The starting design is a nanobody modelled against the ribosomal silencing factor RsfS from Erysipelotrichia.

Target: MELDKTTKAILTLLEQTKGEDIELINVSELTPFSEYYLLVTASNIRQMNAIKETVLKKLKELEANLHHVEGREESGWVLIDAHHLIVNIFTKEERERISLEEIFKRRN

Starting nanobody: EVQLVESGGGQVETGGSLRLSCQASGSISSIFIVAWFRQRPGKEREFVATIDIRPDRTTYGSSVKGRFTISRDNAKSTVYLQMNSLKPEDTAVYYCYALLTYSASWGQGTQVTVSS

Modelled complex:
Amino acid sequence: MELDKTTKAILTLLEQTKGEDIELINVSELTPFSEYYLLVTASNIRQMNAIKETVLKKLKELEANLHHVEGREESGWVLIDAHHLIVNIFTKEERERISLEEIFKRRN
Amino acid sequence: EVQLVESGGGQVETGGSLRLSCQASGSISSIFIVAWFRQRPGKEREFVATIDIRPDRTTYGSSVKGRFTISRDNAKSTVYLQMNSLKPEDTAVYYCYALLTYSASWGQGTQVTVSS
Repeated sequence: MELDKTTKAILTLLEQTKGEDIELINVSELTPFSEYYLLVTASNIRQMNAIKETVLKKLKELEANLHHVEGREESGWVLIDAHHLIVNIFTKEERERISLEEIFKRRN
Repeated sequence: EVQLVESGGGQVETGGSLRLSCQASGSISSIFIVAWFRQRPGKEREFVATIDIRPDRTTYGSSVKGRFTISRDNAKSTVYLQMNSLKPEDTAVYYCYALLTYSASWGQGTQVTVSS
């Protein structure tokens, strides 16, 4: 698997947090917007904010092209759009409801 | 914000057909995937079919492949699920789902009942 430096760095960074169920999904054949979705589950709102800020800081250090940040921690879904990489931070309940894995992994 | 409204559910005998409709309204330009899910009595919600907004790609759950067809009418902002050769096991509430760039939306569901 050949991953770009930014995606590798963010994946490694997420593995160092207390985030759970980290998934990397190649979506390049599924959407014109991005190449990878990264999914991580946070146990509470404070952890969601900590993961969000950690990812944003790392993207800035890497001089990555940050396009958009969507969602509030209170909603259970925060999305960081770095163009080729979309980082999704979920509570467990919202991750199950939104079902990104079902949508992306079952498709051919 | 996107609203999804399902219609076309009802009662039908084994071997019959129904066509479900999912009409989208609101900020629909950012929808890039539409899917159907269903929840059978006493079961967890399960995947049925997807259609990309790019019109050359559909996918199906194994239990419905060959019997169900998902399609889209761009002019009406509507996605269809044609259900043929219906079985009692297809009895479920069918839900429309849309994935947008930064959000997702569920419809309220429509009941399909297949009698033996």

Residues are numbered sequentially along each chain, not by an antibody scheme. The nanobody's I33, F37, Y97, L99 and A104 gather around a largely hydrophobic target stretch from I98 to F104, while its Y102 reaches the neighbouring strands. All structures and binding changes here are computed from predicted interfaces, not measured. Each mutant is compared with the template, the best design so far.

What does Y102D do, when this CDR3 tyrosine lies against target H68, E70, L79 and D81 and hydrogen-bonds to D81?

Result: The predicted effect is strongly negative, and no reliable pose emerges. Aspartate probably loses the ring's packing and repels the two target acids.

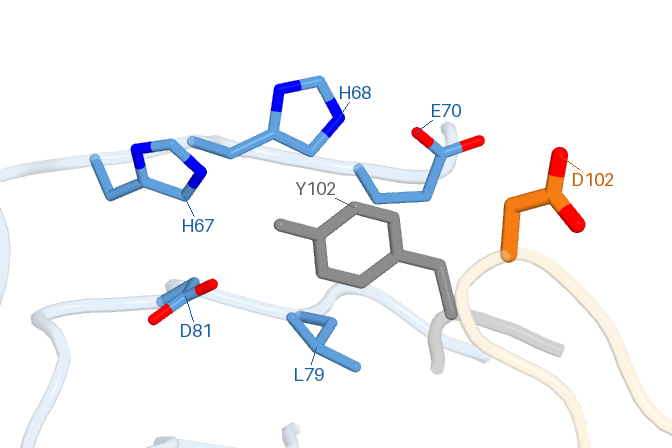
Y102D overlaid on the template near target H68, E70, L79 and D81, with the old side chain gray, the new orange and the target blue. Dashes in these pictures mark polar contacts in a single prediction; some don't hold up in repeat predictions, and the text doesn't count them.

How about D52Y/D56G/T101S? Binder D52 grazes target R107, D56 has no steady partner, and T101 brushes target F33, Y37 and L79.

Result: The mutant is far inferior by the score, with no dependable placement. Such faint original contacts do not explain the loss.

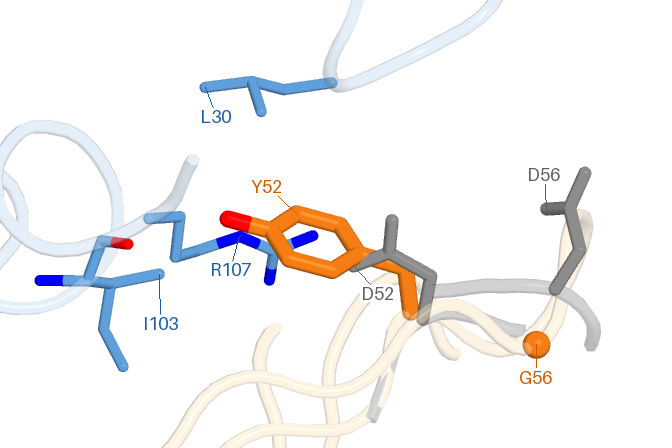
D52Y/D56G overlaid near target L30, I103 and R107.

Is there room for D52E/Y97W/A104I? Besides D52, this changes binder Y97, which bonds to target I98's backbone and packs against I98 and I103, and binder A104, which also meets I98.

Result: The swaps are predicted to diminish binding sharply, leaving the pose uncertain. Crowding around I98 is plausible, but no single swap can be blamed.

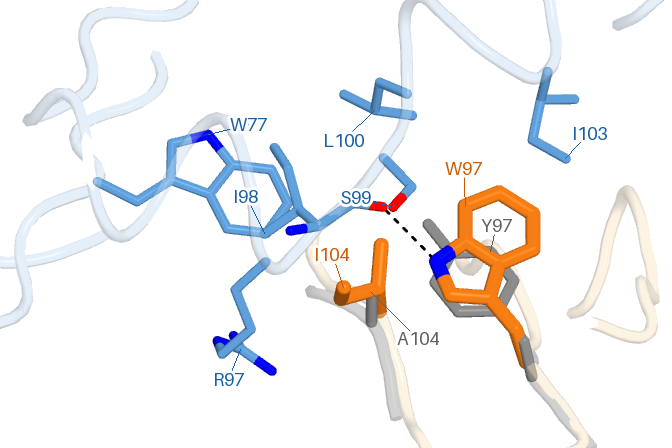
Y97W/A104I near target I98, L100 and I103.

What follows from R57N/L99F/Y102W? Binder R57 bonds to target E29's backbone and lies near the like-charged R107, L99 rests on target L100 and F104, and Y102 sits on the strands.

Result: The predicted effect is large and negative, with no trustworthy pose. Two enlarged side chains may overfill their sites.

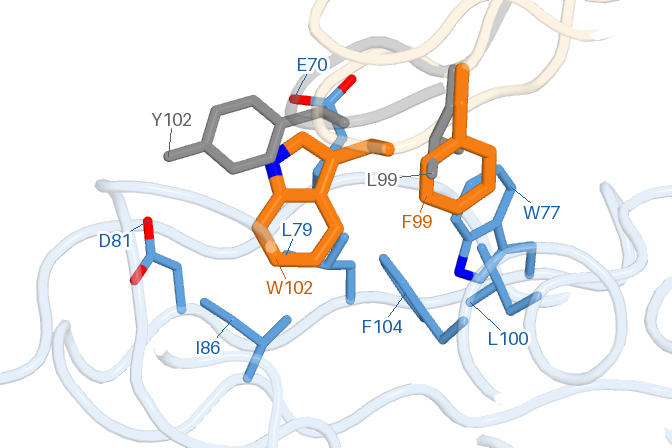
Y102W/L99F overlaid near target L79, D81, L100 and F104.

What happens with I33P, where the CDR1 isoleucine presses on target I103 and F104?

Result: This mutant is much inferior by the score and cannot be placed confidently. Proline likely gives up hydrophobic reach and may distort the backbone.

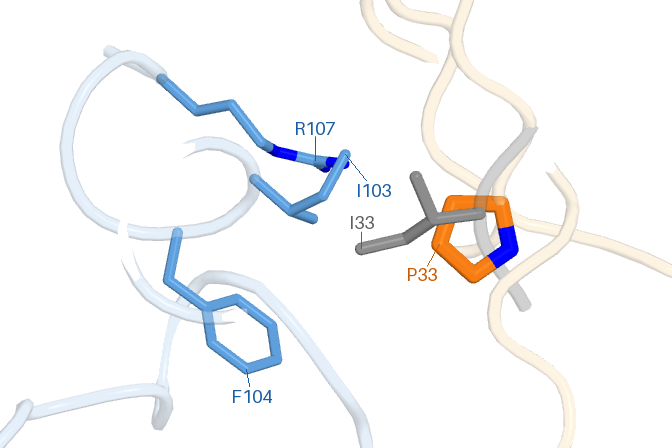
I33P overlaid near target I103 and F104.

And L99I, which exchanges the leucine on target L100 and F104 for its isomer?

Result: It is predicted to diminish binding greatly, and the pose becomes unreliable. Isoleucine branches closer to the backbone, so shape seems to matter as well as hydrophobicity.

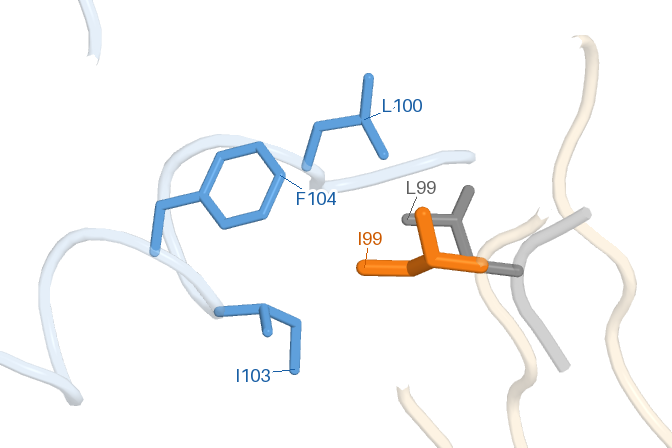
L99I beside target L100, I103 and F104.

Where does Y97F/T101I/Y102R lead? Binder Y97 bonds to target I98, T101 skims target F33, Y37 and L79, and Y102 bonds to target D81.

Result: The predicted effect is heavily negative, without a credible pose. Losing both tyrosine hydroxyls may contribute, though the swaps are not separated.

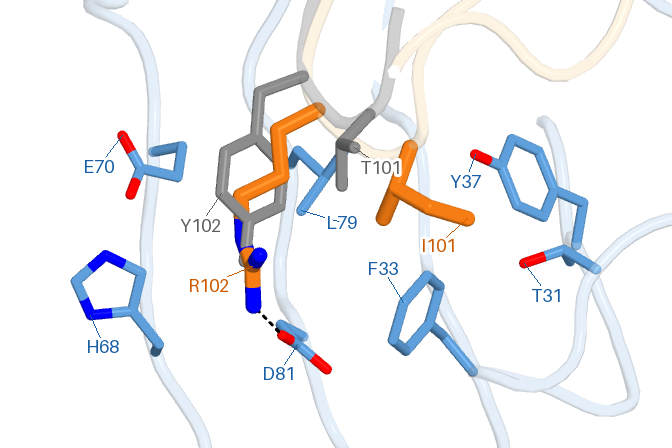
Y102R/T101I near target F33, Y37, E70 and D81.

What of D52P/T59R/S103D? Binder D52 and T59 only graze target R107, and S103 grazes target W77.

Result: The trio is predicted to boost binding and becomes the template. P52 and R59 pack against target L30, R59 bonds to target K105's backbone, and D103 still just brushes W77. Binder F47 gains target R107 and I53 gains target P32, while F32 loses target F104. Better packing on the target's loop may help, but credit cannot be divided.

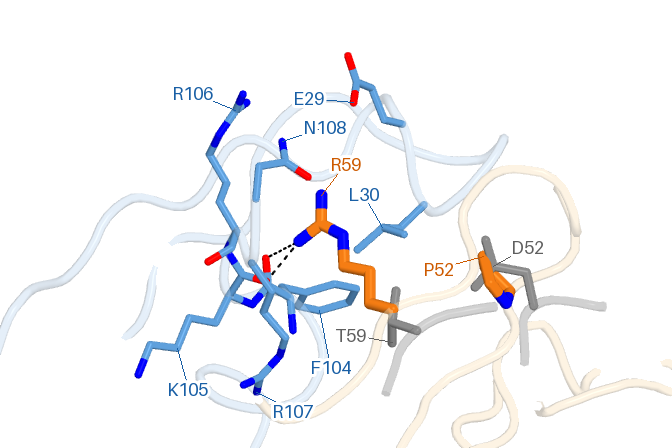
T59R/D52P near target L30, K105 and R107.

How does Y102K fare, given that the tyrosine now bonds to target H67 as well as D81, among the acidic strand residues?

Result: It is far inferior by the score, and no convincing pose appears. Since both charges fare poorly here, the site probably wants tyrosine's ring and hydroxyl.

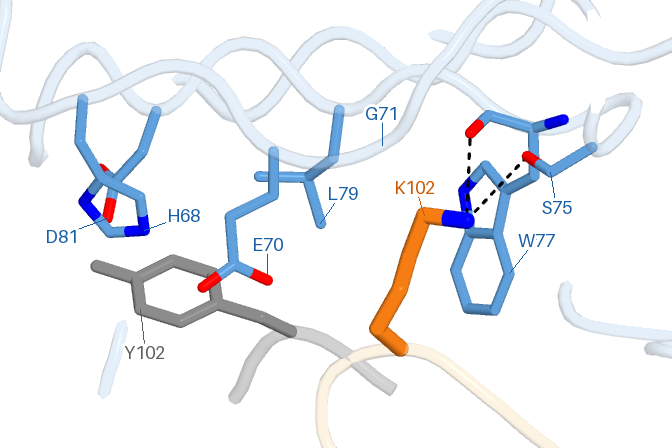
Y102K near target H68, E70, L79 and D81.

What comes of P52T/Y97N/D103T? Binder P52 touches target L30, Y97 holds target I98 and I103, and D103 skims target W77.

Result: The swaps are predicted to diminish binding severely, with the placement unresolved. Asparagine may be too short to replace Y97, though either other swap could matter.

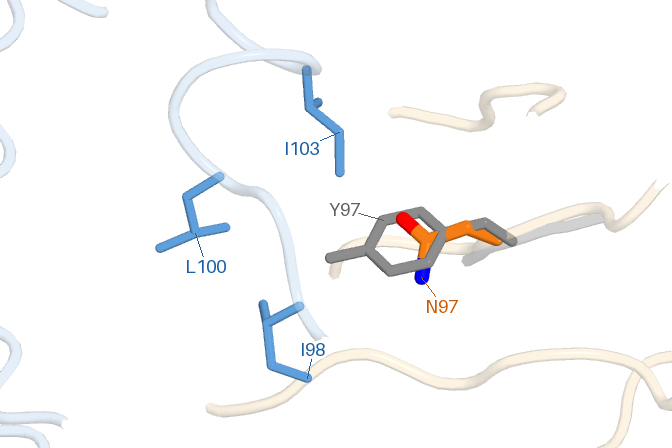
Y97N near target I98, L100 and I103.

Does D103Q matter, when this binder aspartate hardly meets target W77?

Result: The predicted effect is negative. Glutamine brushes W77 just as lightly, while binder R45 loses its bond to target E96's backbone. The effect may be indirect, as local contacts do not explain it.

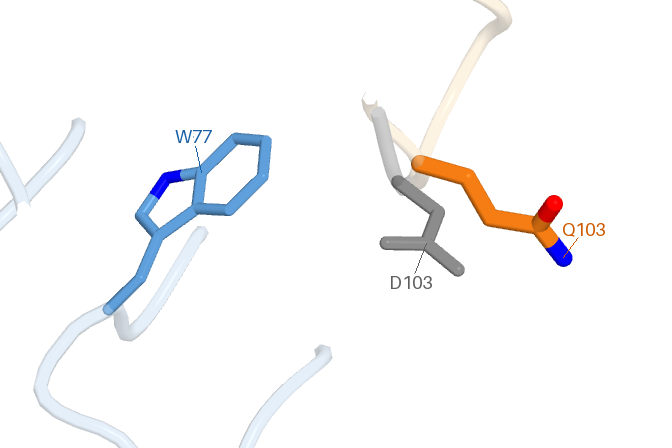
D103Q beside target W77.

What about R57F, with the binder's arginine now only skirting target E29 and L30?

Result: The mutant is inferior by the score, although phenylalanine packs against E29. A positive charge probably suits that acidic neighbour better than a ring.

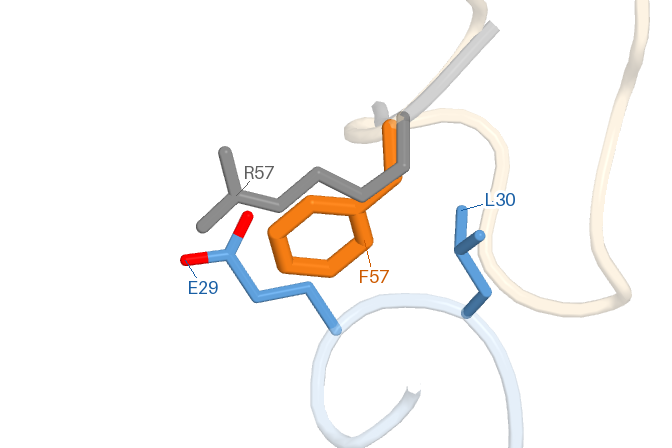
R57F beside target E29 and L30.

What does F32S/R54L/Y97R bring? Binder F32 lies on target T31 and F33, R54 grazes target P32, and Y97 holds target I98 and I103.

Result: The predicted effect is steeply negative, and the pose is unsettled. Trading two aromatic rings for polar side chains plausibly strips away packing.

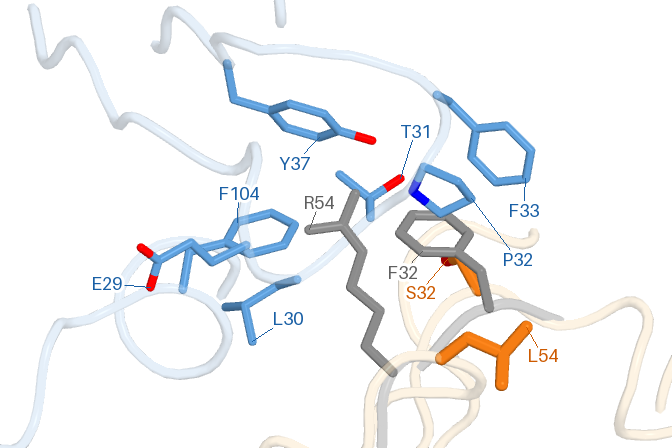
F32S/R54L overlaid near target T31, P32 and F33.

And F32G/R54L/D103S, which changes the same binder residues on target T31, F33 and P32, plus the aspartate near target W77?

Result: It is predicted to diminish binding greatly. G32, L54 and S103 merely brush target F33, E29 and W77 respectively. Binder F47 loses target R107, and R59 loses target L30. The missing ring is a likely contributor, but is not isolated.

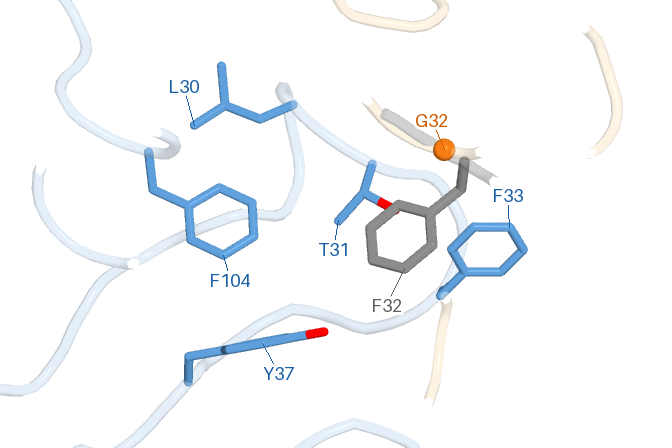
F32G near target T31, F33 and F104.

What does R59T do, restoring threonine where the binder's arginine packs on target L30 and bonds to target K105's backbone?

Result: The mutant is superior by the score and becomes the template, keeping P52 and D103. T59 packs against target R107, and binder F32 regains target F104, though I53 loses target P32. A small neutral residue may sit more easily beside R107, so the earlier gain probably came from D52P, S103D or both.

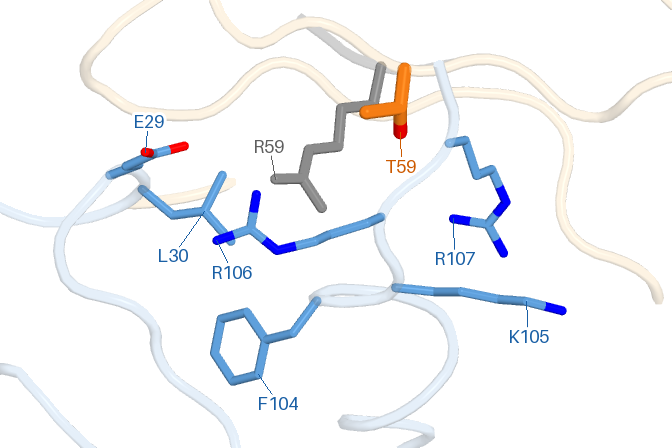
R59T near target L30, K105 and R107.

How does Y97H/L99V/Y102D turn out? These binder residues meet target I98 and I103, L100 and F104, and the strands around D81, respectively.

Result: The predicted effect is strongly negative, with no secure pose. All three side chains shrink, and Y102D alone had a similar effect earlier.

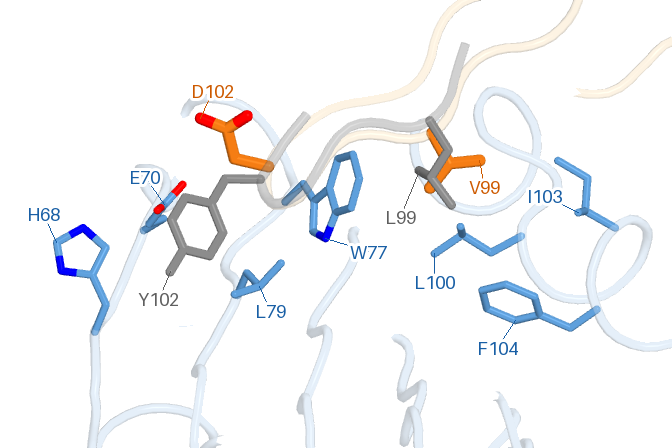
Y102D/L99V near target E70, L79, L100 and F104.

What happens when I33D replaces the binder's isoleucine on target I103 and F104?

Result: The mutant is far inferior by the score and lacks a believable pose. Burying a charge is probably costly, and, like proline, aspartate cannot reproduce isoleucine's packing.

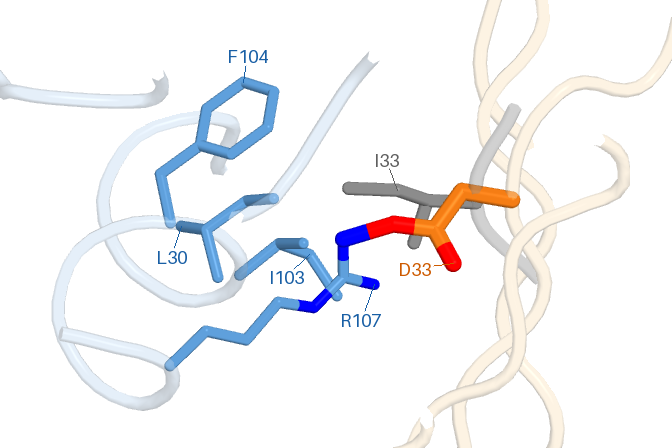
I33D near target I103 and F104.

The best design overall is the start plus D52P/S103D. It is predicted to bind far better than the start, with a confidently modelled interface.

Final nanobody: EVQLVESGGGQVETGGSLRLSCQASGSISSIFIVAWFRQRPGKEREFVATIPIRPDRTTYGSSVKGRFTISRDNAKSTVYLQMNSLKPEDTAVYYCYALLTYDASWGQGTQVTVSS

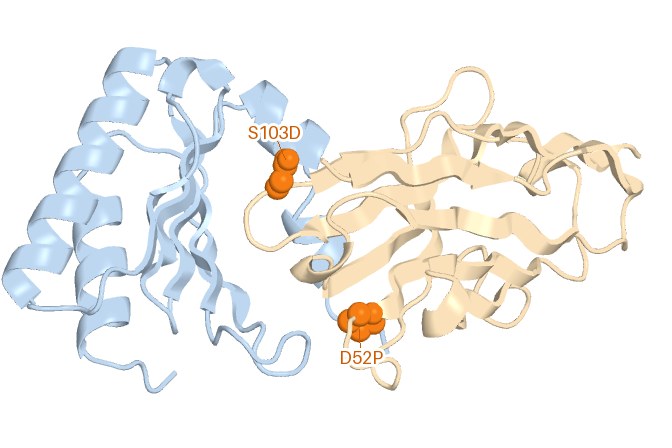
The whole final complex, with the target pale blue, the binder pale orange and the changed side chains as orange spheres.

The predictions favor hydrophobic cover for target I98, L100, I103 and F104. Single swaps support isoleucine at binder 33 and leucine at 99, along with tyrosine at 102 for the strands around target D81. Binder F32 and Y97 also look worth keeping, though they change only in combinations. The framework adds packing through F37 and F47, and bonds to the target's backbone through R45, K65 and W106.

At the edges, the predictions favor arginine at binder 57, which ends up in a salt bridge with target E29, threonine at 59 beside target R107, and proline at 52 together with aspartate at 103. They argue against charge at binder 33 or 102, proline at 33, and even a small change of shape at 99.